Scientist: An arginine stands out among the valine and isoleucine side chains on the strands of this site. The target is a MoaD/ThiS family protein, and the binder is a helical minibinder of 80 residues.

The target sequence is: MKTITMVIRQTEISRLFPQGLQFLLDDNASMLDVIKAVDEEIKKKCTKFPAKEYESLLQMVYHPYENRFYKQVAIQAYVKSKLLINIRENLKMPLPDGTTIILIPQGGCITDWEEPVR

The starting binder is: DQILKEYEALLLLQVMIERRYGGRFSEDLFKDMREYLSKELGMSDDKVKDLYNRFRKKYEEDGSLNDSEELLKILKEVMQ

Colleague: The structures and binding effects we discuss all come from computation, and none is a measurement. In the starting model, binder helix 1 lies across the target's strands and reaches the adjoining loops. Each round is compared with the best design so far, the parent sequence.

Scientist: What does the binder swap L4->K in helix 1 do?

Colleague: Predicted affinity decreases. L4 rests against the target's V7 and I102, whereas the lysine variant has no reliable bound arrangement. A charged side chain probably suits that nonpolar patch poorly, so L4 stays.

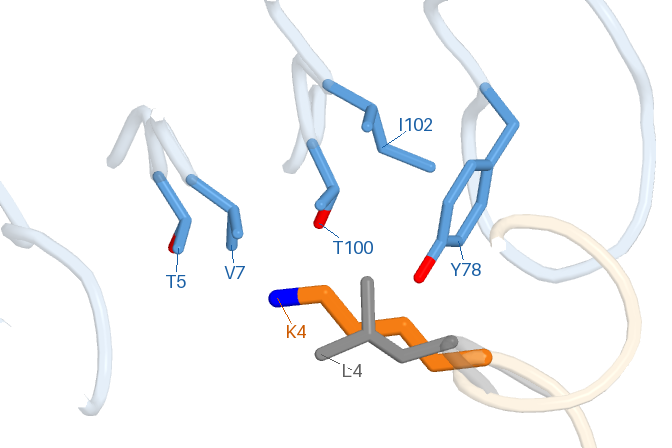
L4->K, overlaid on the parent sequence's pose near target V7 and I102, with the old side chain gray, the new one orange and target residues blue. Throughout, dashed lines are the polar contacts of just the one model drawn; the text goes by what most predictions agree on, which may be fewer bonds.

Scientist: How about E8->Q + R19->Y + R20->L?

Colleague: The predicted effect is negative. Binder E8 forms a salt bridge with target R9 and touches I102, binder R19 hydrogen-bonds to the target backbone at K71 and V73, and binder R20 grazes target C109. The variant cannot be placed with confidence and is dropped. Neutral glutamine cannot keep the salt bridge, a plausible cost, though any of the swaps could contribute.

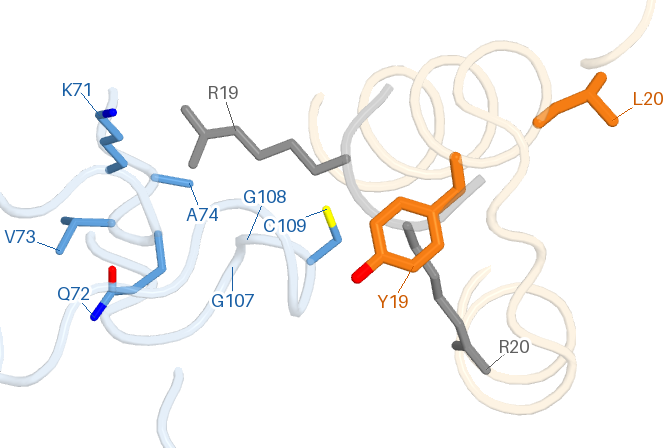
R19->Y + R20->L, overlaid on the parent sequence's pose near target K71, V73 and C109.

Scientist: And E8->D + V15->M + R20->Q?

Colleague: Predicted affinity decreases, and the parent sequence stands. Aspartate keeps the charge but has less reach toward target R9, methionine adds length where V15 meets target G107, and glutamine removes a charge near target C109. With no dependable model of the complex, these effects cannot be separated.

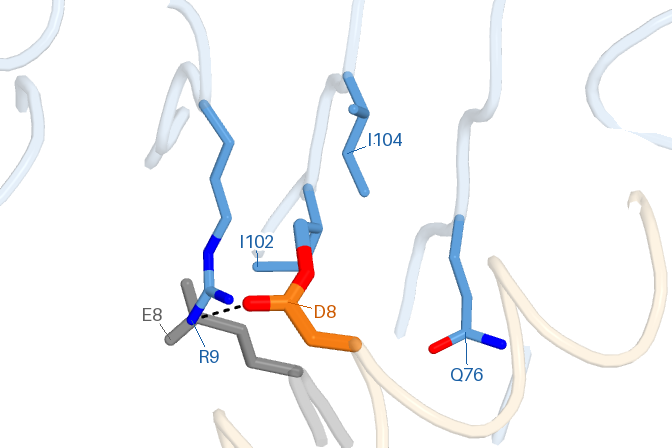
E8->D beside target R9, Q76, I102 and I104.

Scientist: What happens with L12->M, in helix 1?

Colleague: Predicted affinity increases, and M12 enters the parent sequence. Leucine sits against target I104, while the more flexible, unbranched methionine only brushes it. The contacts don't explain the gain.

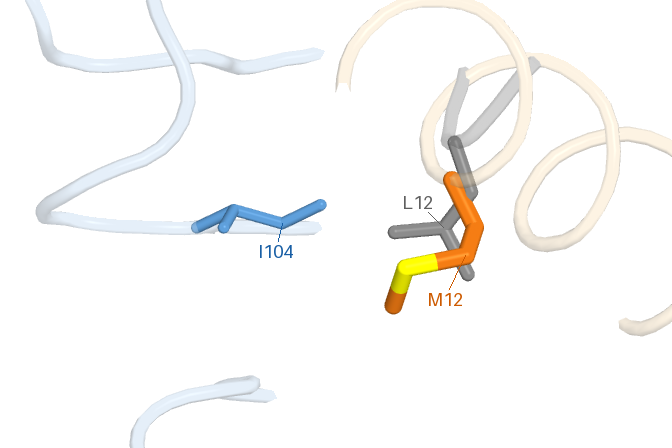
L12->M beside target I104.

Scientist: What about V15->H, a turn further along?

Colleague: Its predicted effect is negative. Valine lies against target G107. Histidine keeps that contact, hydrogen-bonds to the G107 backbone and reaches target Q72 and A74, but binder R19 loses touch with target G108. The larger polar ring may crowd the loop, or cost more to strip of water than its bond repays. V15 is retained.

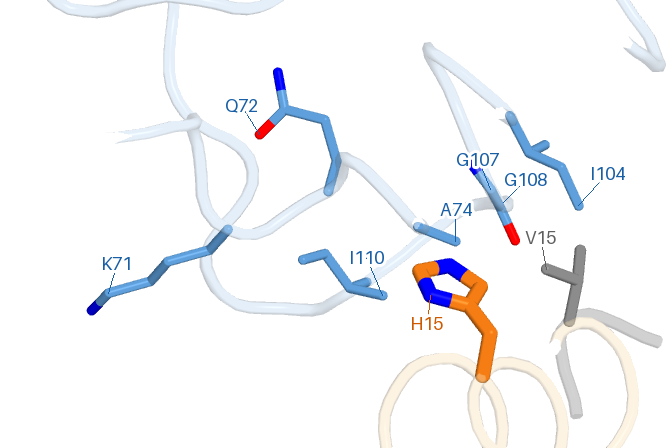
V15->H among target Q72, A74, G107 and G108.

Scientist: And the charge reversal E27->K, in helix 2?

Colleague: Predicted affinity is essentially unchanged. Neither side chain has a lasting contact with the target, which is probably why the charge matters so little. The parent sequence keeps E27.

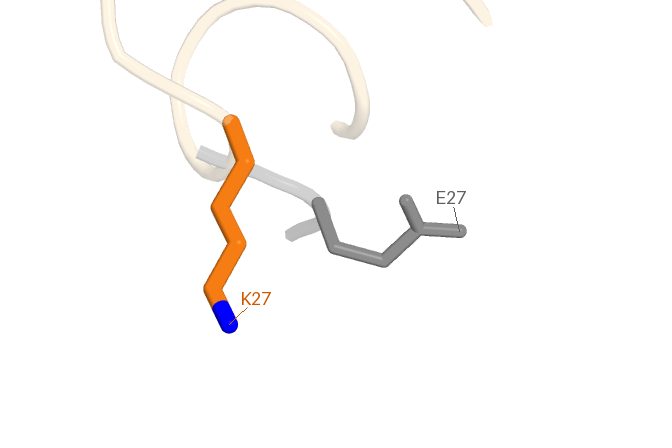
E27->K, with no target residue near enough to be drawn.

Scientist: How does L11->K + S68->D + L72->K fare?

Colleague: Predicted affinity decreases sharply, and the swaps are discarded. Binder L11 sits in the middle of the site against target A74, I75, Q76, I102 and I104. In binder helix 4, S68 skims target Q76 and L83, and L72 skims L83. No convincing complex emerges for the variant. Burying a charge at position 11 is a likely problem, but the other new charges could also disturb the interface or the fold.

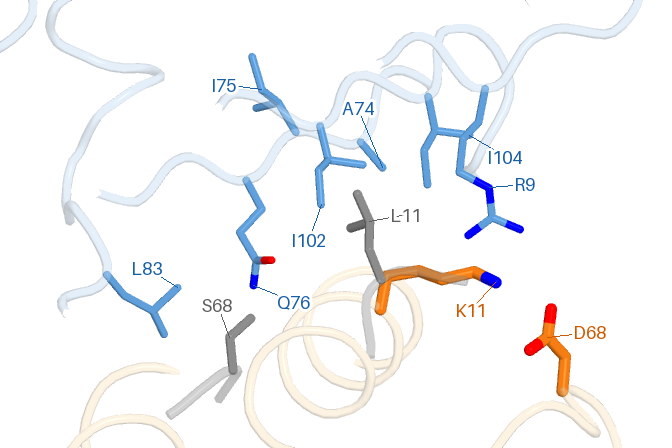
L11->K + S68->D with target A74, I75, Q76, L83, I102 and I104.

Scientist: What does L11->I do alone?

Colleague: The predicted effect is negative. Isoleucine still meets target A74, Q76 and I104 but loses I75 and I102. Binder E8 also slips off I102, and a new hydrogen bond from binder Q14 to target Q76 apparently fails to compensate. Isoleucine is as large as leucine but branches closer to the backbone, so shape seems to matter here. L11 stays.

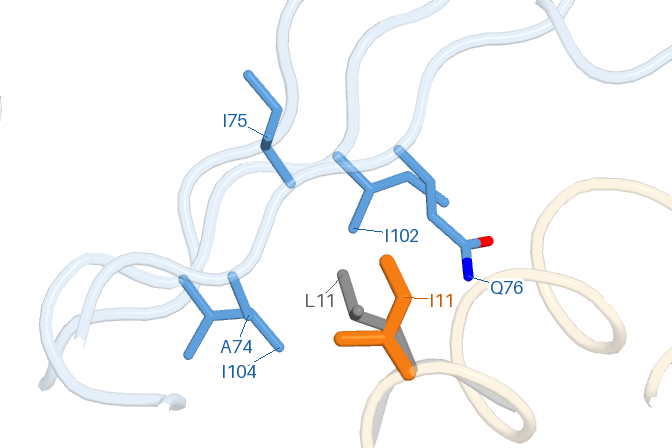
L11->I with target A74, I75, Q76, I102 and I104.

Scientist: What comes of Y7->F, in helix 1?

Colleague: Predicted affinity increases. Tyrosine lies against target Y78, S81 and L83 and hydrogen-bonds to the S81 backbone. Phenylalanine gives up that bond, keeps those neighbors and adds target Q76. Without its hydroxyl, the ring may be freer to settle against the strand. F7 joins M12 in the parent sequence.

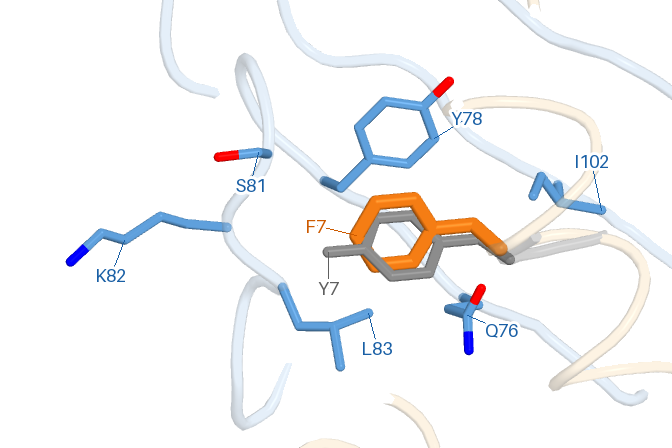
Y7->F near target Q76, Y78, S81 and L83.

Scientist: And R19->M?

Colleague: The predicted effect is about neutral. Arginine hydrogen-bonds to the target backbone at K71, Q72 and V73 and touches A74, G107 and G108, but it also sits near the positive charge of target R88. Methionine simply rests against Q72, G107 and G108. Meanwhile, binder R20 gains a hydrogen bond to the G107 backbone, and binder E69 meets target L83. Those additions and relief from repulsion may offset the lost bonds. R19 remains.

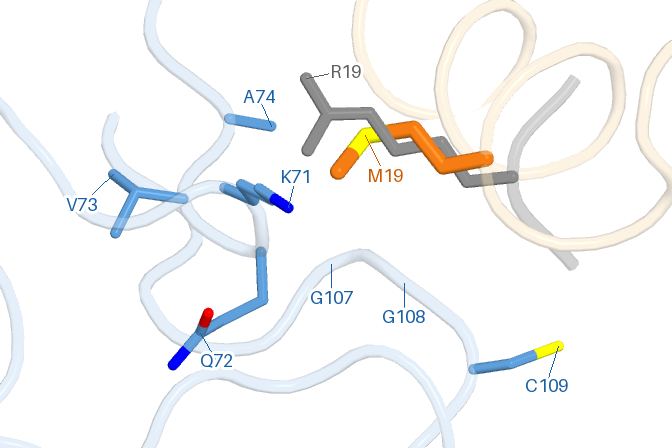
R19->M near target K71, Q72, V73, G107 and G108.

Scientist: What about I3->E + F7->H + L10->V, all in helix 1?

Colleague: The predicted effect is positive, and all three pass into the parent sequence. I3 touches target Y78, and glutamate keeps that contact while hydrogen-bonding to both the backbone and side chain of target S81. H7 retains the ring contacts with target Q76, Y78 and L83 but leaves S81. Position 10 only grazes Q76 either way. The new bonds are an appealing explanation, although no variant isolates them.

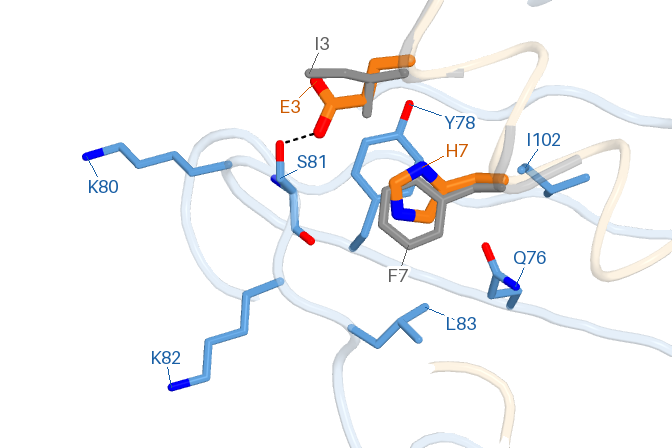
I3->E + F7->H with target Q76, Y78, S81 and L83.

Scientist: How does E3->T + H7->W + R19->M compare?

Colleague: The predicted effect is strongly negative, so nothing carries forward. The variant has no trustworthy placement. Threonine may be too short to bond with target S81, and tryptophan too bulky beside target Y78 and L83. Methionine cannot make R19's current hydrogen bonds to the target backbone at Q72 and G107. That swap is neutral alone in the previous parent sequence, which casts more suspicion on the other two.

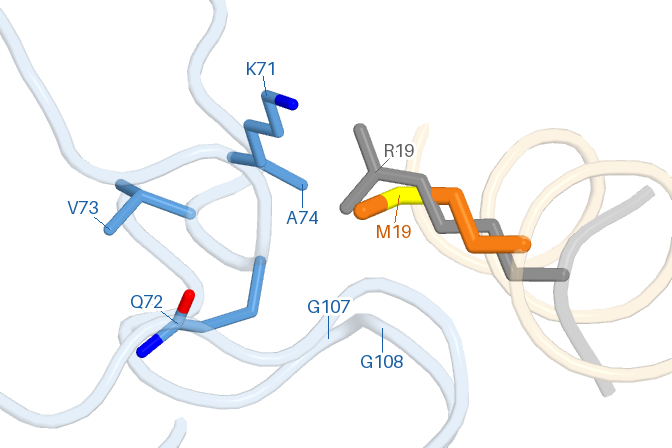
R19->M beside target Q72, A74, G107 and G108.

Scientist: And H7->Y + L11->F + R19->N?

Colleague: Predicted affinity decreases greatly, and the parent sequence holds. The bound arrangement is uncertain. Phenylalanine may overfill leucine's place by target I102 and I104, and asparagine may fall short of the loop backbone that arginine reaches. Tyrosine fits against target Y78 and L83 in the starting design, so it seems less likely to be the whole cause.

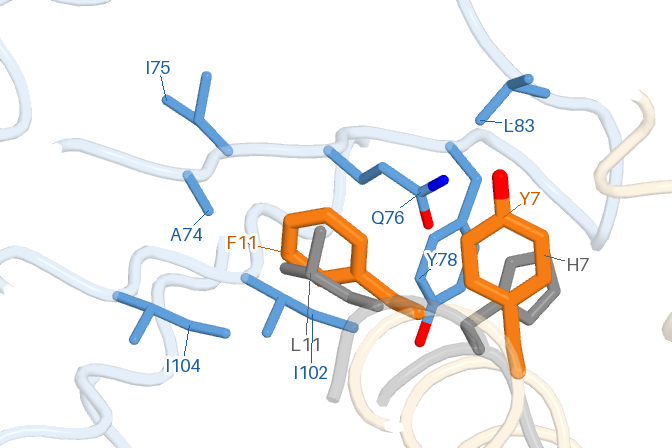
H7->Y + L11->F with target Q76, Y78, L83, I102 and I104.

Scientist: What does E8->D do by itself?

Colleague: It has a large negative predicted effect. Glutamate lies across target I102 and pairs with target R9, while the aspartate variant finds no clear binding position. The charge is the same and the side chain is just one carbon shorter, which suggests that reach is critical. E8 is kept.

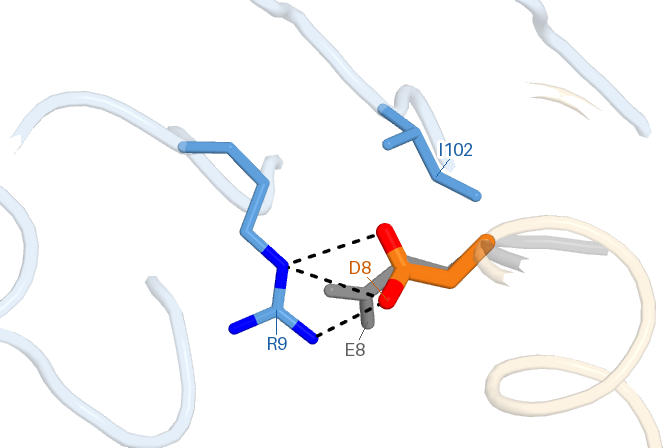
E8->D beside target R9 and I102.

Scientist: What about E3->L + L4->V + L11->I?

Colleague: Predicted affinity decreases steeply, and the set is dropped. Binder L3 still touches target Y78 and S81 but loses the hydrogen bonds. The shorter V4 only skims target V7, Y78, T100 and I102, and binder I11 loses target I102 and I104. Binder M12 now leans on I104, while R19 loses its backbone bonds to target Q72 and G107. The interface appears to loosen along the helix, although only L11->I also has a negative prediction as a single swap.

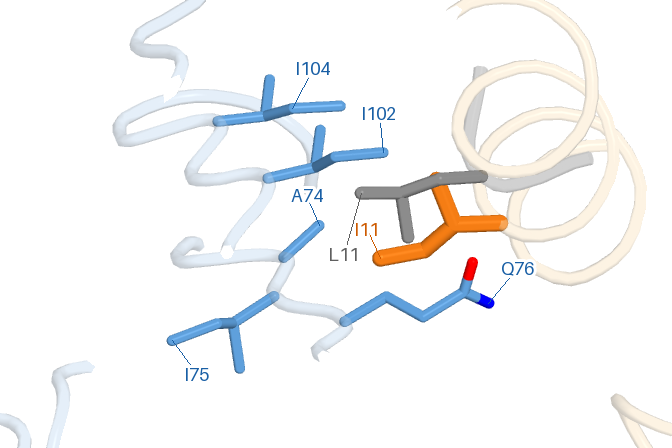
L11->I among target A74, I75, Q76, I102 and I104.

Scientist: And E8->Y?

Colleague: The predicted effect is strongly negative, so E8 stays. No reliable complex is modelled. Tyrosine is long enough to reach target I102 and R9 in principle, but it is bulky and cannot form the salt bridge. Taken with the aspartate result, this suggests the position needs both charge and suitable length.

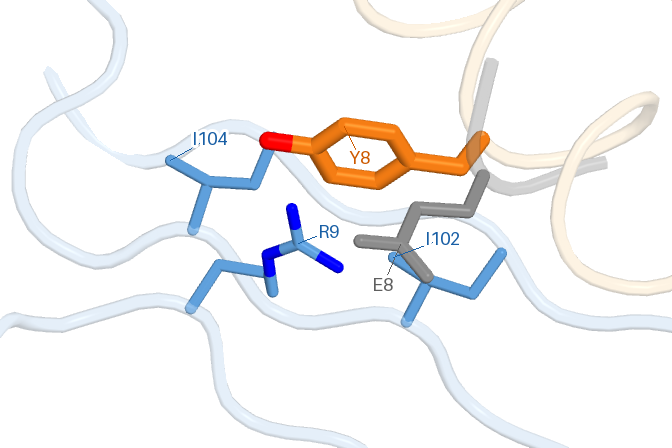
E8->Y near target R9, I102 and I104.

Scientist: Which design comes out best overall?

Colleague: The one carrying I3->E + Y7->H + L10->V + L12->M relative to the start. Its predicted affinity is far higher than the starting binder's, and its interface is modelled with confidence.

Its sequence is: DQELKEHEAVLMLQVMIERRYGGRFSEDLFKDMREYLSKELGMSDDKVKDLYNRFRKKYEEDGSLNDSEELLKILKEVMQ

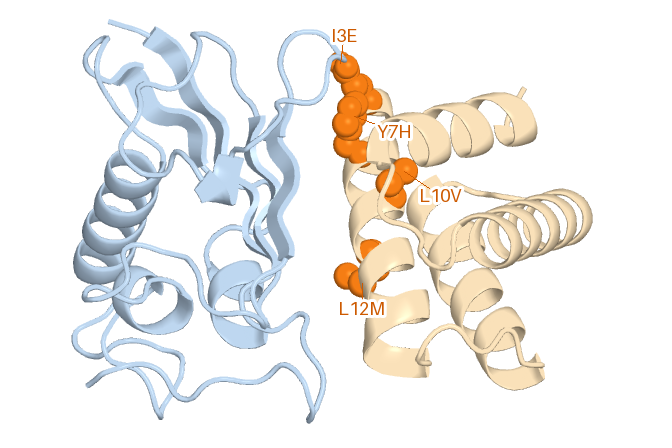
The whole final complex, with the target pale blue, the binder pale orange and side chains that differ from the start as orange spheres.

Scientist: So what does this target want from a binder?

Colleague: The predictions favor an interface carried by helix 1, with helix 4 adding a contact from E69 to target L83. At the center, they favor leucines at binder positions 4 and 11, covering the target's V7, I102 and I104, and glutamate at position 8 to reach target R9.

Toward target Y78 and L83, they favor a modest ring at position 7: phenylalanine over tyrosine, or histidine in combination with V10 and an E3 that bonds to target S81. Further along, methionine is preferred to leucine at 12 and valine to histidine at 15, while 19 accepts arginine or methionine.

They argue against putting lysine on the nonpolar patch, changing the shape of L11, and shortening or neutralizing E8. On this surface, even swaps as conservative as leucine to isoleucine or glutamate to aspartate can lower predicted affinity.